A phenylalanine ends the sequence of the target, a DUF4268 domain-containing protein from Bacteroidota, and its ring joins neighboring helical leucines in a hydrophobic patch edged with acidic residues.

Target sequence: MYSKEQASQFKQAFWTAFGQYMQPVLSADGLRTNWVNYKTGVKHINFKMQADNKLATIAIEMNHPDKELQQLFFEQFATYKTMLRSSLAEDWDWQLHTTDNYGKTISRIVKETGPVSIYQQGDWPKLISFFKPRIVALDEFWNNAKAAFEF

Starting binder, a nanobody: QVQLQESGGGLVQAGGSLRLSCAAAGRISSVDVFGWFRQAPGKEREFVGTMLWSSGVTYYADSVKGRFIISRDNAKNTVYLQMNSLKPEDTAVYYCAASGRLTPKAEKYDYWGQGTQVTVSS

All structures and binding outcomes were computed, and none was measured at the bench. Residues are numbered sequentially, not by an antibody scheme.

At the start, the binder's CDR2 lay along the target helix carrying L72, E75 and Q76. In CDR3, L102 sat among target L72, F73, Q76 and F151, while R101 and K108 paired with target E150.

## Round 1: four CDR3 positions

With R101→F, T103→R, P104→L and K105→R in the binder, the complex was predicted to be more stable. Position 101 traded its salt bridge for contact with target Y80, A147 and A148. R103 kept the hydrogen bond to the target's E150 backbone and added one to that of A147. L104 stayed against target F151, with which R105 formed a new main-chain hydrogen bond.

A firmer hold on the target's terminus probably outweighed the loss of some CDR2 contacts, though no single mutation could be credited. This variant became the running best.

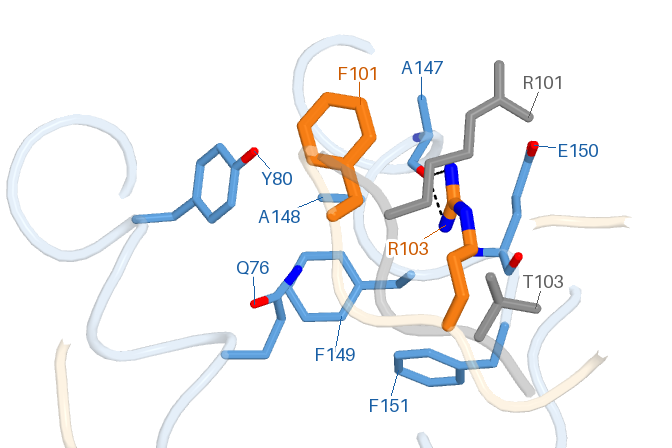
Binder R101→F and T103→R near target Y80, A147 and E150, with old side chains gray, new ones orange and target residues blue. In every panel, a dashed line is a polar contact in that particular model; only those that persist from model to model count as bonds in the text.

## Round 2: CDR1

The variant carrying V31→I and V33→S, modelled with the target, seemed a stronger binder. Neither position touched the target steadily, before or after. Elsewhere, binder S54 gained a hydrogen bond to target T79 and R103 met target F151, while L52 left target L72. The contacts did not clearly explain the gain, which may have been indirect. Both mutations were kept.

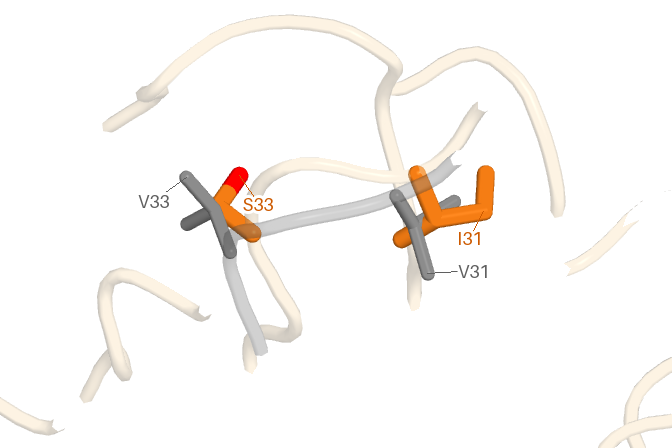
Binder V31→I and V33→S, with no target residue near enough to draw.

## Round 3: positions 54 and 101

Our calculations indicated that S54→E with F101→G strongly favored complex formation. Both positions actually surrendered contacts: E54 lost the hydrogen bond to target T79, and G101 only grazed target Q76 and A148. However, D32 in the binder's CDR1 now hydrogen-bonded to target Q76 and Y80. Removing the phenyl ring plausibly let the carboxylate reach these two donors, although the glycine was not tested alone. The pair was carried forward.

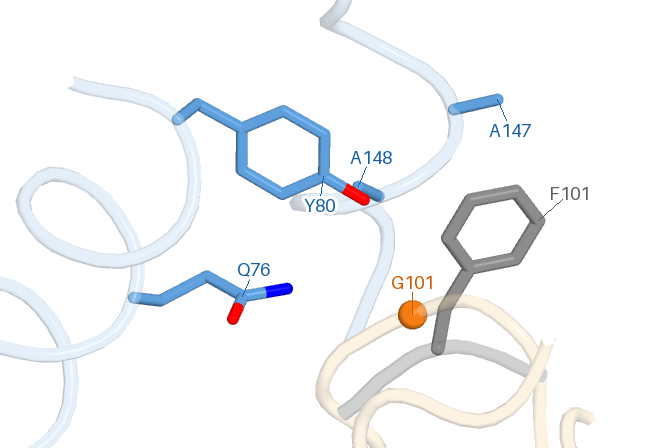
Binder F101→G beside target Q76, Y80, A147 and A148.

## Round 4: all three loops

The model suggested that D32→S, S55→K, V57→S and L102→F left affinity far below that of the running best. The shorter S32 reached neither Q76 nor Y80 of the target. F102 remained on the hydrophobic patch but lost leucine's contact with target Q76 and its main-chain bond to A148. K55 and S57 both engaged target E75, apparently without compensating. The mutations were dropped.

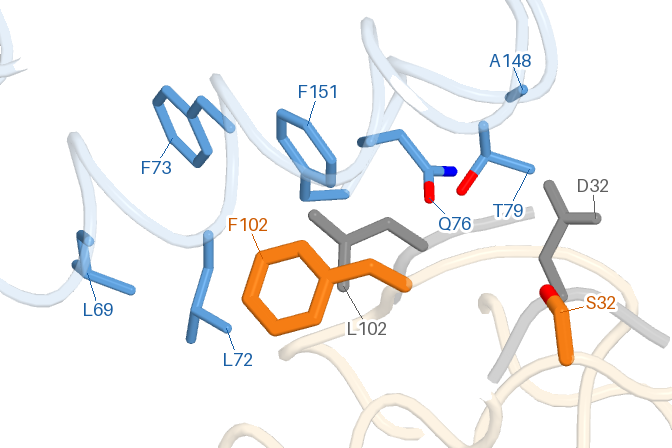
Binder L102→F and D32→S with target L72, F73, Q76 and F151.

## Round 5: positions 32, 59, 100 and 103

Given D32→L, Y59→N, G100→M and R103→M, the complex was expected to be much less stable. No reliable pose emerged, so the new contacts were unknown. The set removed the hydrogen-bonding side chains of binder D32 and R103, along with the CDR2 tyrosine that had bonded to target D66 and covered E68, L69 and L72. The running best stood.

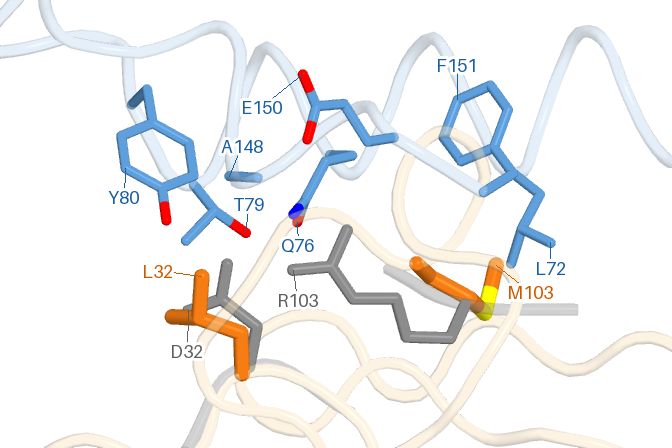
Binder R103→M and D32→L, laid onto the earlier pose, near target Q76, Y80 and E150.

## Round 6: positions 55 and 101

In the modelled complex, the variant with S55→E and G101→H appeared to bind much more weakly. E55 gained a hydrogen bond to target T79 and H101 one to target Y80, but binder D32 lost its hold on both Q76 and Y80. This fitted the idea that a side chain at 101 competes with the aspartate for space. Neither mutation was kept.

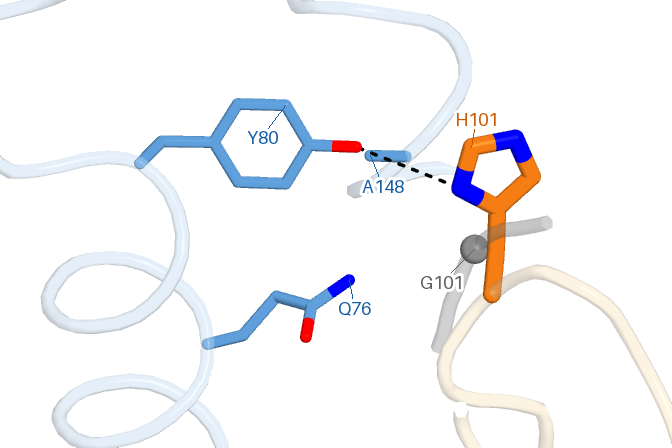
Binder G101→H beside target Q76, Y80 and A148.

## Round 7: CDR2

By our calculations, L52→T with S55→R strongly disfavored complex formation. Binder L52 had rested across target L72, E75 and Q76, whereas the smaller, more polar threonine only brushed L72. Binder L102 also lost touch with target F73. R55 made a salt bridge to target E75, but charge pairing seemed a poor substitute for the lost packing, and the pair was discarded.

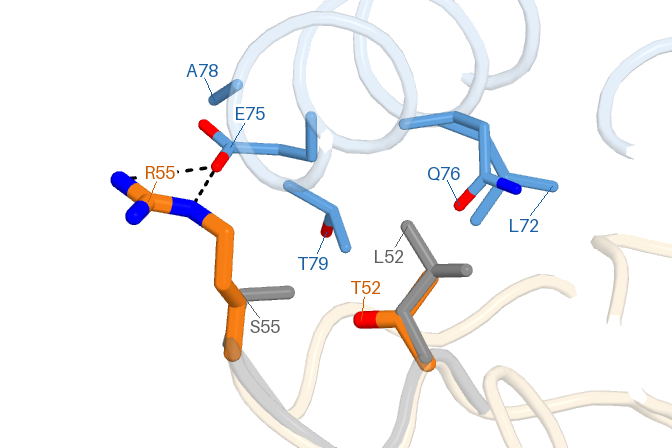
Binder S55→R and L52→T along target L72, E75, Q76 and A78.

## Round 8: position 32 and CDR3

Together, D32→N, G101→R, R103→T and R105→K left modelled affinity far lower. The three CDR3 mutations restored starting residues, and the salt bridges from binder R101 and K108 to target E150 returned. Yet N32 bonded only to target Q76, T103 missed the target's A147 backbone, and L104 lost its contact with target L69 and its main-chain bond to F151. Again, ion pairs apparently failed to repay the losses, and the running best was unchanged.

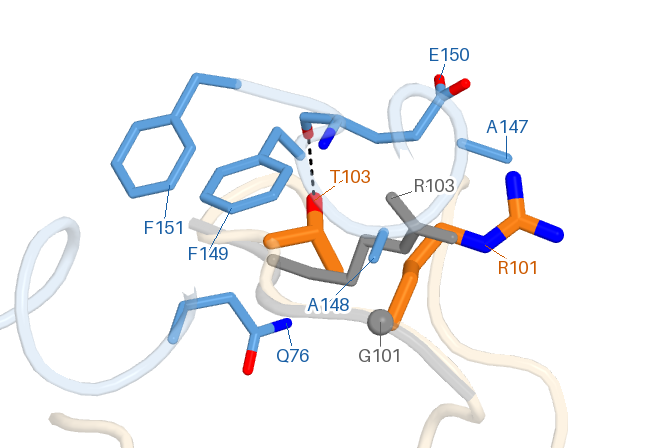
Binder R103→T and G101→R near target A147, A148 and E150.

## Round 9: positions 32, 101, 102 and 105

Once the binder acquired D32→T, G101→N, L102→F and R105→T, the predicted complex was much less stable. N101 took over the hydrogen bonds to target Q76 and Y80, while T32 made no lasting contact. T105 preserved the main-chain bond to target F151, but F102 lost the one to target A148, and binder Y59 released target D66. Merely supplying partners for Q76 and Y80 thus seemed insufficient. The set was rejected.

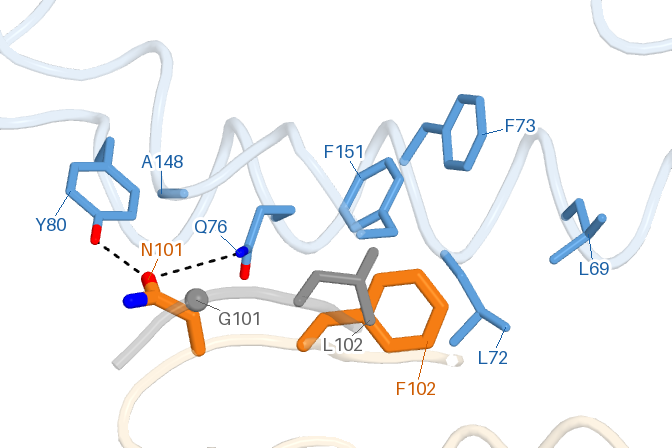
Binder L102→F and G101→N among target L72, F73, Q76 and Y80.

## Round 10: positions 55 and 102

Modelled with the target, the variant bearing S55→D and L102→P looked a far weaker binder. It could not be placed with confidence. Proline lacks an amide hydrogen and constrains the loop, which might have disrupted the main-chain pairing with target A148. D55 also put negative charge where serine had skirted target E75. Both were dropped.

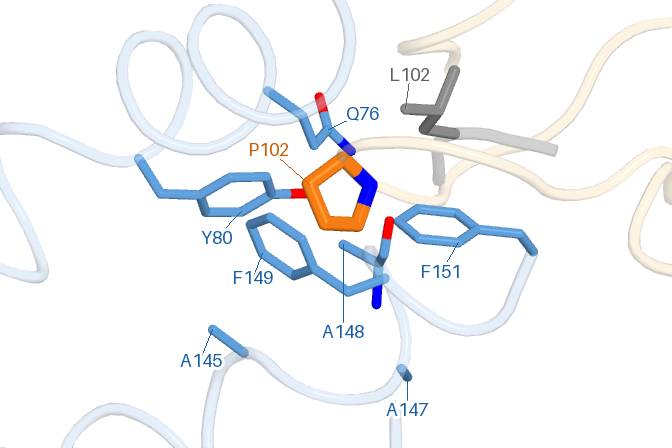
Binder L102→P, laid onto the earlier pose, near target Q76, A148 and F151.

## Round 11: two leucines

Our calculations indicated that L52→F with L102→I weighed heavily against complex formation. F52 retained only target E75. I102 lost target F73 and F151 and the bond to A148, and binder D32 disengaged as well. Since both replacements were hydrophobic, side-chain shape probably mattered here. The leucines stayed.

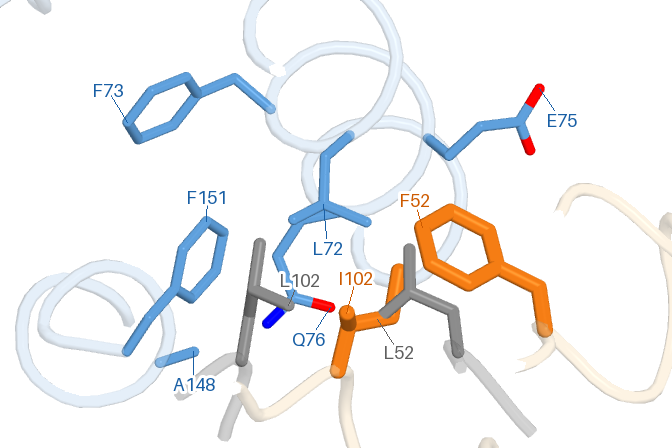
Binder L102→I and L52→F with target L72, F73, E75 and F151.

## Round 12: two methionines

The model suggested that G101→M and R103→M lowered affinity sharply. It offered no dependable pose to explain why. M101 may have crowded binder D32, while M103 lacked arginine's side-chain donors for the target backbone at A147 and E150. Neither was retained.

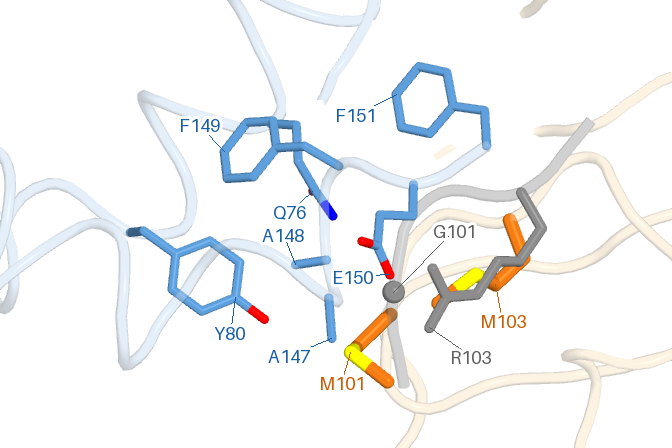
Binder R103→M and G101→M near target Y80, A147 and E150.

## Round 13: CDR2 and CDR3

With S55→T, Y59→H, R103→K and L104→E, the complex was computed to be far less stable. Its geometry was uncertain. Binder L104 had lain against target L69 and F151, a likely poor setting for a carboxylate, and H59 offered less reach and surface than tyrosine. The running best was kept.

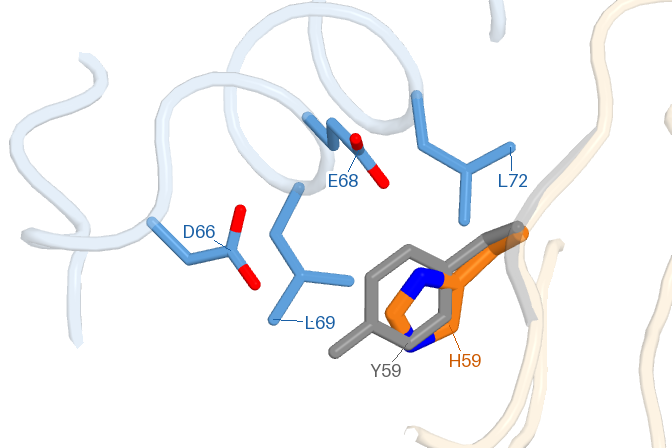
Binder Y59→H, laid onto the earlier pose, beside target D66, E68, L69 and L72.

## Round 14: positions 103 and 108

The modelled variant with R103→S and K108→Y seemed a weaker binder. S103 still bonded to the target backbone at E150 but no longer at A147, and position 108 shifted from target F151 to E150. Binder L102 gained a main-chain bond to target E150, while L104 and R105 lost theirs to F151. As in round 8, shortening residue 103 coincided with fewer main-chain bonds to that terminal residue. The pair was set aside.

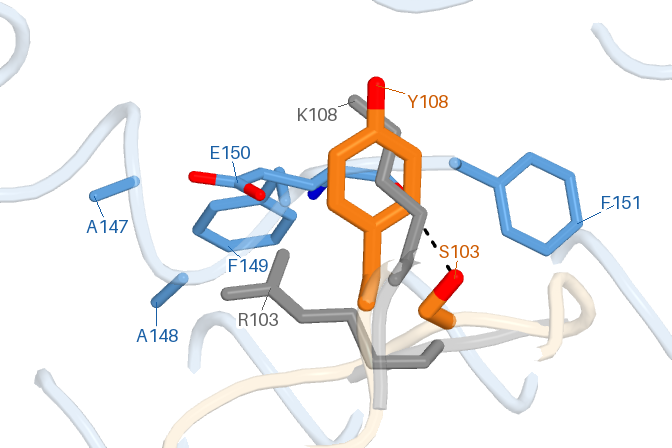
Binder R103→S and K108→Y near target A147, E150 and F151.

## Round 15: positions 102 and 108

In our calculations, L102→F with K108→E greatly disfavored complex formation. No trustworthy pose resulted. Phenylalanine may have fitted the leucine's pocket poorly, and E108 may have been repelled by target E150, but the effects could not be separated. Both mutations were dropped.

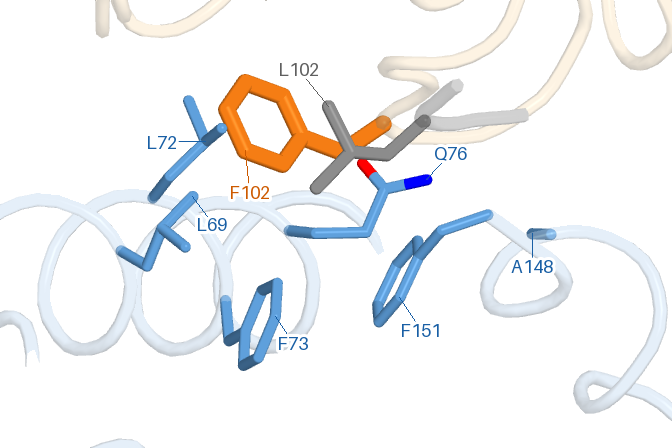
Binder L102→F, laid onto the earlier pose, among target L72, F73, Q76 and F151.

## What the predictions favored

The best design overall came from round 3, combined the mutations of the first three rounds, and was predicted to bind far better than the start.

Its sequence: QVQLQESGGGLVQAGGSLRLSCAAAGRISSIDSFGWFRQAPGKEREFVGTMLWESGVTYYADSVKGRFIISRDNAKNTVYLQMNSLKPEDTAVYYCAASGGLRLRAEKYDYWGQGTQVTVSS

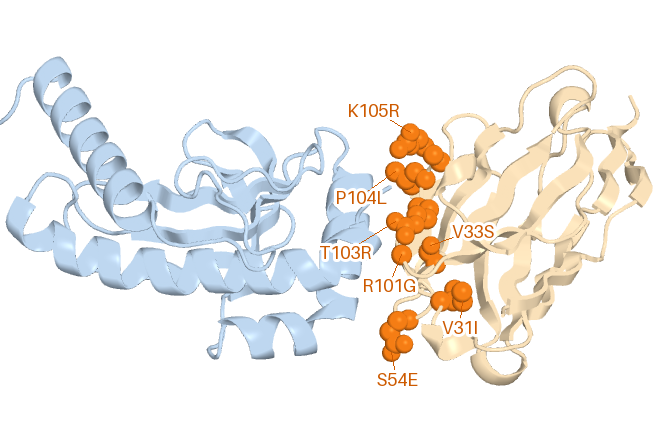
The whole final complex, with the target pale blue, the binder pale orange and side chains that differ from the start as orange spheres.

Because mutations always came in groups, preferences at single positions remained inferences. The predictions favored leucines at binder positions 52, 102 and 104 over the hydrophobic patch formed by target L69, L72, F73 and F151, with binder V57 and Y59 alongside. Around this core they favored well-placed hydrogen bonds: tyrosine at 59 to target D66, aspartate at 32 to target Q76 and Y80, arginine at 103 to the target backbone, and the main chain of 104 and 105 to target F151. Glycine at 101 appeared to leave room for the aspartate.

They disfavored designs that put a side chain back at 101, replaced D32 or R103, or gave position 102 an aromatic, β-branched or proline residue. Despite the target's acidic rim, they also disfavored salt bridges gained at the expense of packing and hydrogen bonds.